The target is a methyltransferase type 11 domain-containing protein from an Acidobacteriota bacterium. The site on it consists of a helix, an exposed strand edge and the neighboring loops, and the binder is a 67-residue miniprotein. Every structure and outcome here comes from prediction, and none has been measured.

Target sequence: MARQATSHIGSTAPEQAKYASTLFSKFCSDIKAMEGTAPLLDLGPSTTRNVMYWLREAHPVSAFDIMVHEMADRISLDYEDCAFGGVLGWTVLSHLGPRQARQLMREIGRVLRPRGCLFAIFDGDGRRNLGAQRYQIIDAKNLEFEPIEGRRAPRPVLTREVETLFQPFRETRIMVMRHGSREVLGKQP

Starting binder: MKKEIEVVKVRSPDAKDLESFAEIIAATREFAERLGYEIVSIELEPVEELPSKRKFTDLIVTMRLKR

The predicted pose of the binder on its target:
Amino acid sequence: MARQATSHIGSTAPEQAKYASTLFSKFCSDIKAMEGTAPLLDLGPSTTRNVMYWLREAHPVSAFDIMVHEMADRISLDYEDCAFGGVLGWTVLSHLGPRQARQLMREIGRVLRPRGCLFAIFDGDGRRNLGAQRYQIIDAKNLEFEPIEGRRAPRPVLTREVETLFQPFRETRIMVMRHGSREVLGKQP
Amino acid sequence: MKKEIEVVKVRSPDAKDLESFAEIIAATREFAERLGYEIVSIELEPVEELPSKRKFTDLIVTMRLKR
Repeated sequence: MARQATSHIGSTAPEQAKYASTLFSKFCSDIKAMEGTAPLLDLGPSTTRNVMYWLREAHPVSAFDIMVHEMADRISLDYEDCAFGGVLGWTVLSHLGPRQARQLMREIGRVLRPRGCLFAIFDGDGRRNLGAQRYQIIDAKNLEFEPIEGRRAPRPVLTREVETLFQPFRETRIMVMRHGSREVLGKQP
Repeated sequence: MKKEIEVVKVRSPDAKDLESFAEIIAATREFAERLGYEIVSIELEPVEELPSKRKFTDLIVTMRLKR
């Protein structure tokens, strides 16, 4: 009987929200291998837990929850060129229209150092209605996600569009997770 | 001149994240001790987004390497 799922939705099914991520693990390994303490940009959705994780792993961190802000027609990141060794895009690109997503990718490329890494998640694949999700770091190998209240669901972004968005990046890797999201890791040339 | 770096720059919705900022500030003290930095400044800067007039607070912790 699944009565606990009805009466205890959030209390008895945390395992659906937790998963092992090979590409997140690779992102963490790559930034750890960089010279010095690689500064990171976390584009959100922001969580204190993620900021604390990066600090404990000795990374300076800028967290700017881009989805909370009103985005102008022209997307701009208020950071210098080559400021970061890594960018956490999380689900942001799936919440933007195609033009805005391309603009954000250009800005991400600008603020990344050479060989800097971008980790992104695309939730909408057209087969499942996941709604807006916030991803949180458990450790270097494991992530979890939870719904975001009051946030519009991401648009479906086809894998072909993901490939086009990441075309300026090298060594792009795409992995489809069991819960239907796609994780993408790319490197700035 | 000594290189200052922003070890933390976090923008969060107004007021409700003050406890979270305190946790982050404590973590930046540990960061500084572990890596040989000194804290130059800890700033809480109010920010108003226009035209929505939504209010945010920026937490900015700036550090530099000790001599």

In the starting model, the binder's first strand pairs with target V61 and A63. Its helix lies against the target helix around T48, V51, M52 and L55, and its other strands reach target V68 and H69. Substitutions always refer to the binder. Each trial is compared with the working design, the best so far.

## Trial 1: S20A and R34H

Binder S20, in a loop, rests on target T48 and hydrogen-bonds to it, while R34, in the helix, hydrogen-bonds to the backbone of target R56. The pair of substitutions gives a large predicted loss, with no reliable placement on the target. Alanine has no hydroxyl, and histidine may be too short to reach the backbone. Either could contribute.

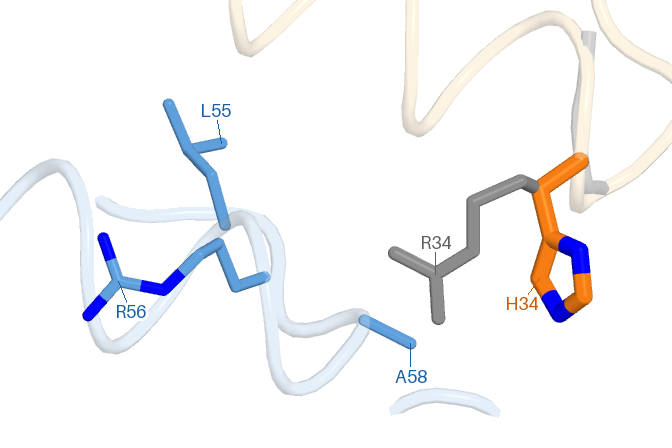
R34H near target L55, R56 and A58, overlaid on the earlier pose, with the old side chain gray, the new one orange and target residues blue. The close-ups each come from a single predicted structure, whose polar contacts are dashed; the description keeps to bonds found in a majority of the models.

## Trial 2: A27E and L35N

Both positions are in the binder helix, where A27 sits against target M52 and L55, and L35 against target A58. A large predicted loss follows, and the binding mode becomes uncertain. Pressing charged or polar groups against nonpolar side chains probably costs them water without supplying new partners.

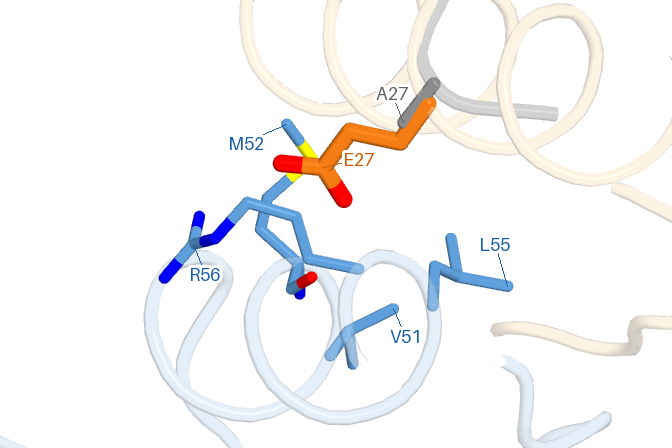
A27E overlaid on the earlier pose, with target V51, M52, L55 and R56.

## Trial 3: T28K and E49K

Binder T28 touches target L55, and E49, on the second strand, lies against target H69. The result is a large predicted loss, with no dependable model of the complex. One lysine may crowd the nonpolar helix contact, while the other reverses the charge beside the histidine.

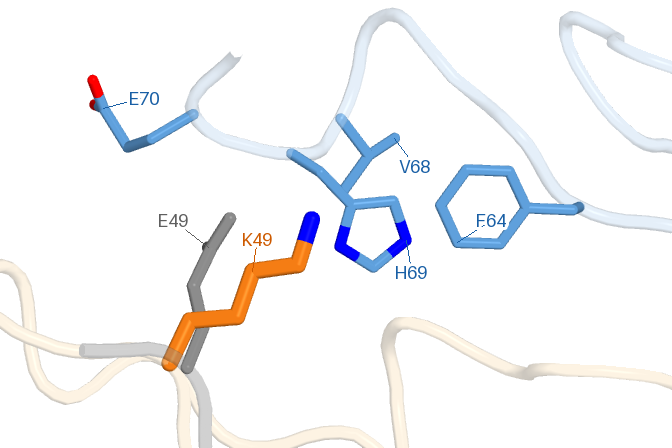
E49K overlaid on the earlier pose, with target F64, V68, H69 and E70.

## Trial 4: L35I and R54K

Binder L35 contacts target A58, and R54, on the third strand, hydrogen-bonds to the backbone of target V68. Together the substitutions bring a large predicted loss and leave the pose unresolved. Both look conservative, but isoleucine branches closer to the backbone than leucine, and lysine lacks arginine's broad hydrogen-bonding group. Shape may matter even when chemical class is kept.

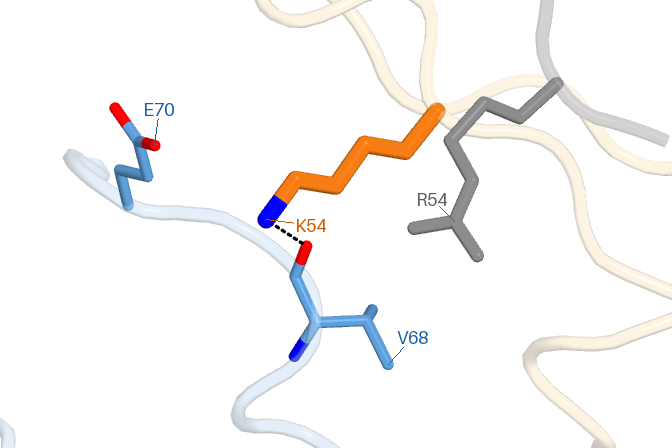
R54K beside target V68 and E70.

## Trial 5: A27E and F31R

Binder A27 faces target M52 and L55. One helical turn along, F31 lies against target A58, H59 and P60. This variant shows a large predicted loss and cannot be placed with confidence. Charging a nonpolar helix face is a plausible cause. A27E has now appeared in two losses, though never alone.

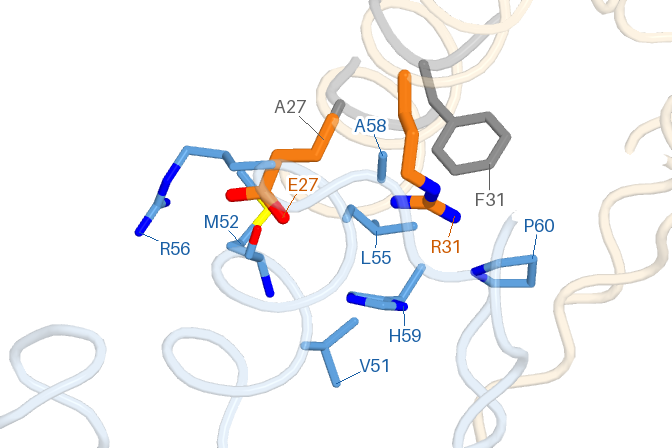
F31R and A27E overlaid on the earlier pose, with target V51, M52, L55, R56, A58, H59 and P60.

## Trial 6: E23D and R34M

Binder E23 leans on target M52, and R34 bonds to the backbone of target R56. The outcome is a large predicted loss, without a trustworthy pose. Aspartate shortens the reach toward M52, and methionine's side chain cannot donate a hydrogen bond as arginine's does. This trial cannot separate the two effects.

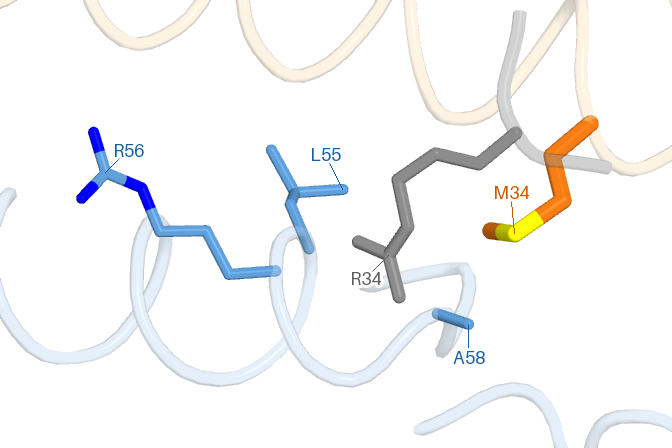
R34M beside target L55, R56 and A58.

## Trial 7: I24K and F56V

Binder I24 nestles against target T48 and V51, while F56, on the third strand, covers target V68 and H69. Replacing them produces a large predicted loss, and no convincing complex emerges. Nonpolar packing probably suffers in both places, through an added charge at one and a missing ring at the other.

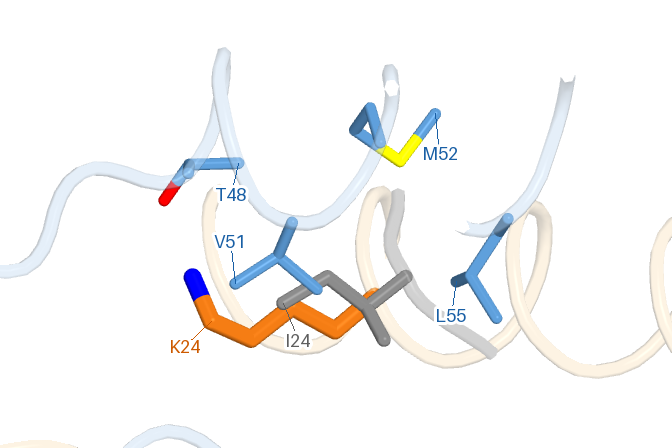
I24K overlaid on the earlier pose, with target T48, V51, M52 and L55.

## Trial 8: V8A and P51Q

Binder V8, on the pairing strand, touches target L55, whereas the loop residue P51 has no consistent contact. Here there is a predicted gain, and the variant becomes the working design. A8 only grazes target L55 and V61, and Q51 still has no regular partner, so the contacts do not explain the gain. A smaller side chain might let the strand settle, or removing proline might relax the loop.

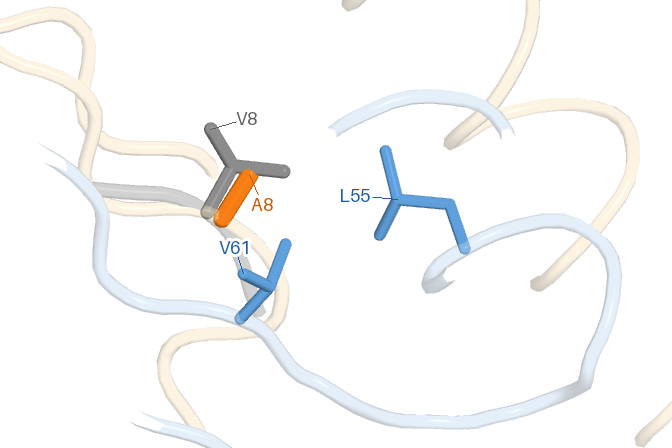
V8A beside target L55 and V61.

## Trial 9: S20G and E49D

In the working design, binder S20 touches and hydrogen-bonds to target T48, and E49 does the same with target H69. The substitutions yield a predicted gain and are both carried forward. G20 merely brushes T48, D49 keeps both kinds of interaction with H69, and binder A27 regains its starting contact with target M52. The serine's hydrogen bond therefore appears dispensable. Glycine may let the helix seat better, or the shorter acid may hold the histidine with less flexibility.

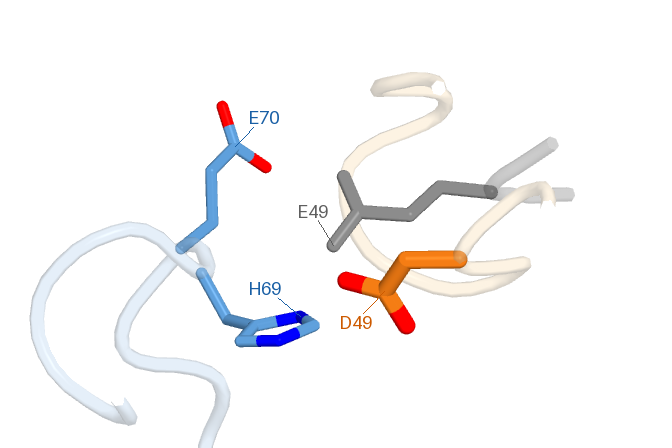
E49D beside target H69 and E70.

## Trial 10: E23L and T28I

Binder E23 contacts target M52, and T28 contacts target L55. This pair leads to a large predicted loss, with the binder's placement in doubt. Extra hydrophobicity is apparently not enough, even against nonpolar partners. Isoleucine, like the lysine tried earlier, may be too large for position 28, although leucine could also be responsible.

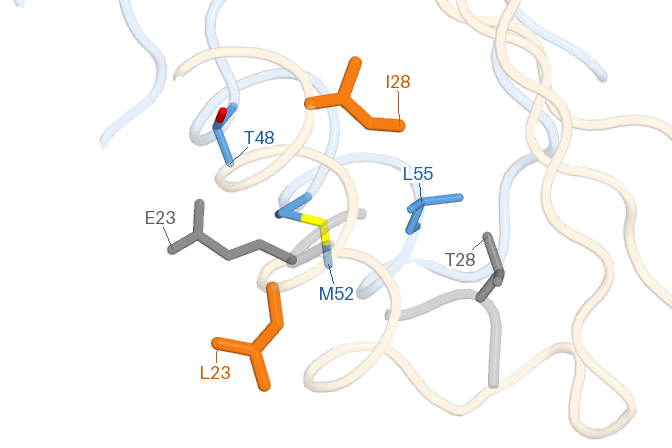
E23L and T28I with target T48, M52 and L55.

## Trial 11: V7I and F31Y

Binder V7 pairs through its backbone with target V61, and F31 now fits against target L55, A58, H59 and P60. The variant registers a large predicted loss. I7 keeps the pairing and adds contact with L55. Y31 still touches L55 and A58 and hydrogen-bonds to the A58 backbone, but it loses H59 and P60. The new bond may not repay the lost ring packing, or the larger I7 may crowd L55.

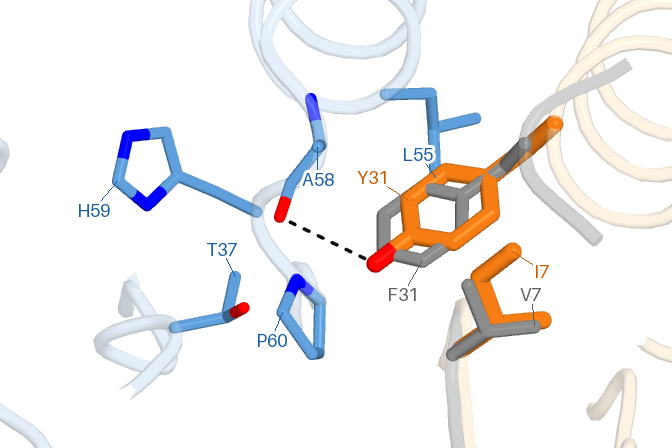
F31Y and V7I with target T37, L55, A58, H59 and P60.

## Trial 12: R11K and G20N

Binder R11 pairs through its backbone with target A63 and lies against target F64, while G20 skims target T48. A large predicted loss results, and no pose is well supported. Lysine could keep the backbone bond but lacks arginine's flat end for resting on a ring. Asparagine may not suit a loop that benefits from glycine's freedom.

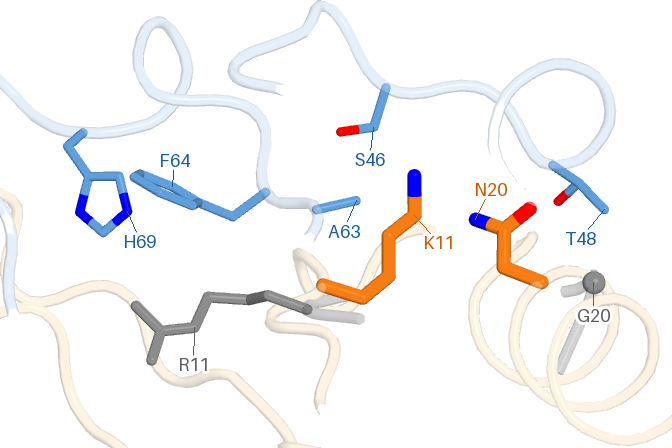
R11K and G20N overlaid on the earlier pose, with target S46, T48, A63, F64 and H69.

## Trial 13: E19I and E23D

Binder E19, in the loop, makes only glancing contact with target T48, and E23 rests on target M52. Predicted binding is essentially unchanged, so the working design stays. I19 remains peripheral and D23 still reaches M52. This tolerance points toward R34M as the cause of the loss in trial 6, though the background has since changed.

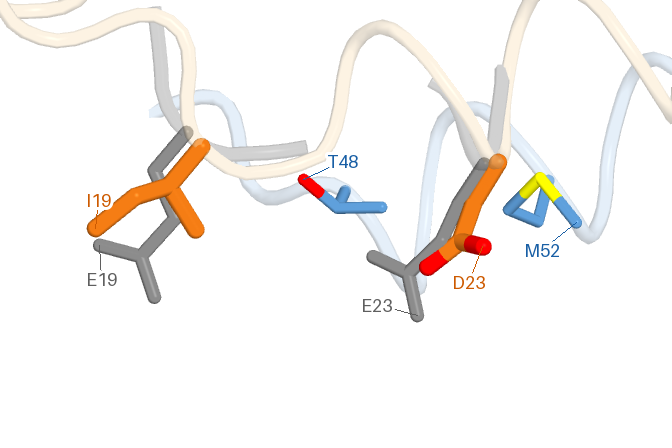
E23D and E19I with target T48 and M52.

## Trial 14: V10L and R34N

Binder V10 fits against target V51 and A63, and R34 reaches the backbone of target R56. The two changes amount to a large predicted loss, with no credible binding arrangement. Leucine may overfill the space beside the paired strands, and asparagine is probably too short to replace arginine. Every R34 replacement so far has accompanied a loss, always with a second substitution.

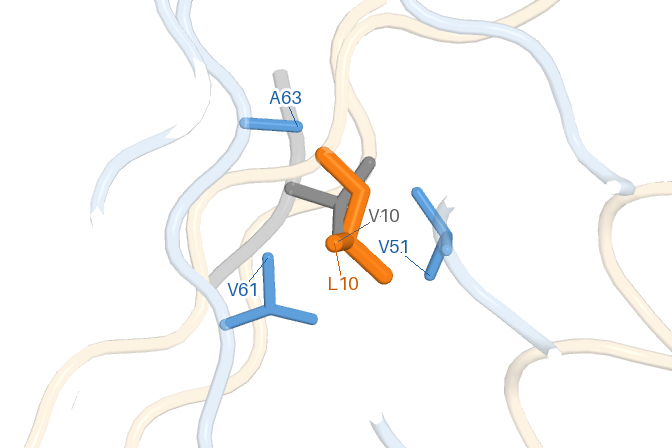
V10L beside target V51, V61 and A63.

## Trial 15: R11H and D49L

Binder R11 pairs with target A63 and touches target F64, while D49 lies against target H69 and hydrogen-bonds to it. The outcome is a large predicted loss. H11 keeps both contacts and adds one with H69, but L49 leaves the histidine and only brushes target V68. Losing the acid is the likelier cause, consistent with the loss involving E49K and the gain involving E49D.

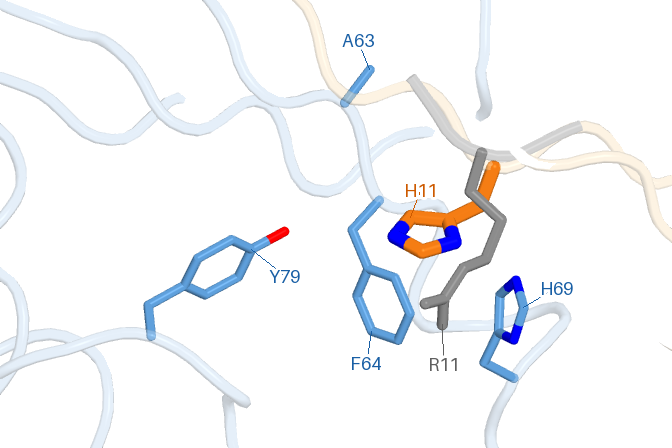
R11H with target A63, F64, H69 and Y79.

## Trial 16: A8V and Q51L

Binder A8 lightly touches target V61, and Q51 by now rests on target A72. This combination gives a large predicted loss. V8 recovers its contact with target L55, L51 stays on A72, and binder L35 regains target A58. However, binder R54 loses its hydrogen bond to the backbone of target V68. That suggests a shift across the interface, which either substitution could cause.

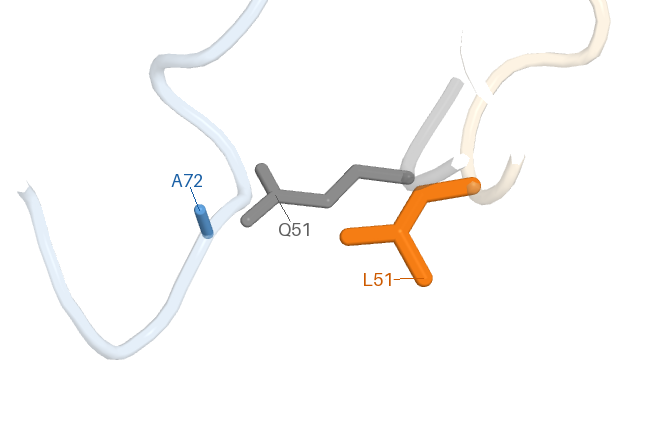
Q51L beside target A72, with the previous binder overlaid on the new pose.

## The resulting design

The best design comes from trial 9 and carries V8A, S20G, E49D and P51Q. It shows a large predicted gain over the start, and its interface is modelled with confidence.

Final binder: MKKEIEVAKVRSPDAKDLEGFAEIIAATREFAERLGYEIVSIELEPVEDLQSKRKFTDLIVTMRLKR

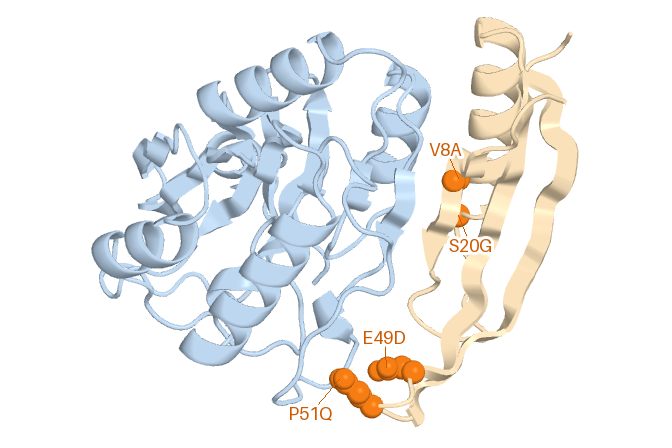
The whole final complex, with the target pale blue, the binder pale orange and the side chains that differ from the start as orange spheres.

Because substitutions came in pairs, preferences at single positions are inferences. The predictions favor a binder strand whose backbone, at V7, K9 and R11, pairs with target V61 and A63, with a compact V10 against target V51 and A63. Alongside it they favor a closely fitted, uncharged helix face: I24 on target T48 and V51, small A27 and T28 on target L55, and the F31 ring against target L55 and A58 through P60.

Around that core, the models prefer an acid at binder position 49 for target H69, an aromatic F56 over target V68 and H69, and arginines at 34 and 54 to reach the backbone of target R56 and V68. Alanine at 8, glycine at 20 and glutamine at 51 go with the predicted gains, while positions 19 and 23 allow some variation. The predictions argue against charging the nonpolar face, enlarging snugly fitted side chains, removing the acid beside H69, or assuming that an added contact improves the fit.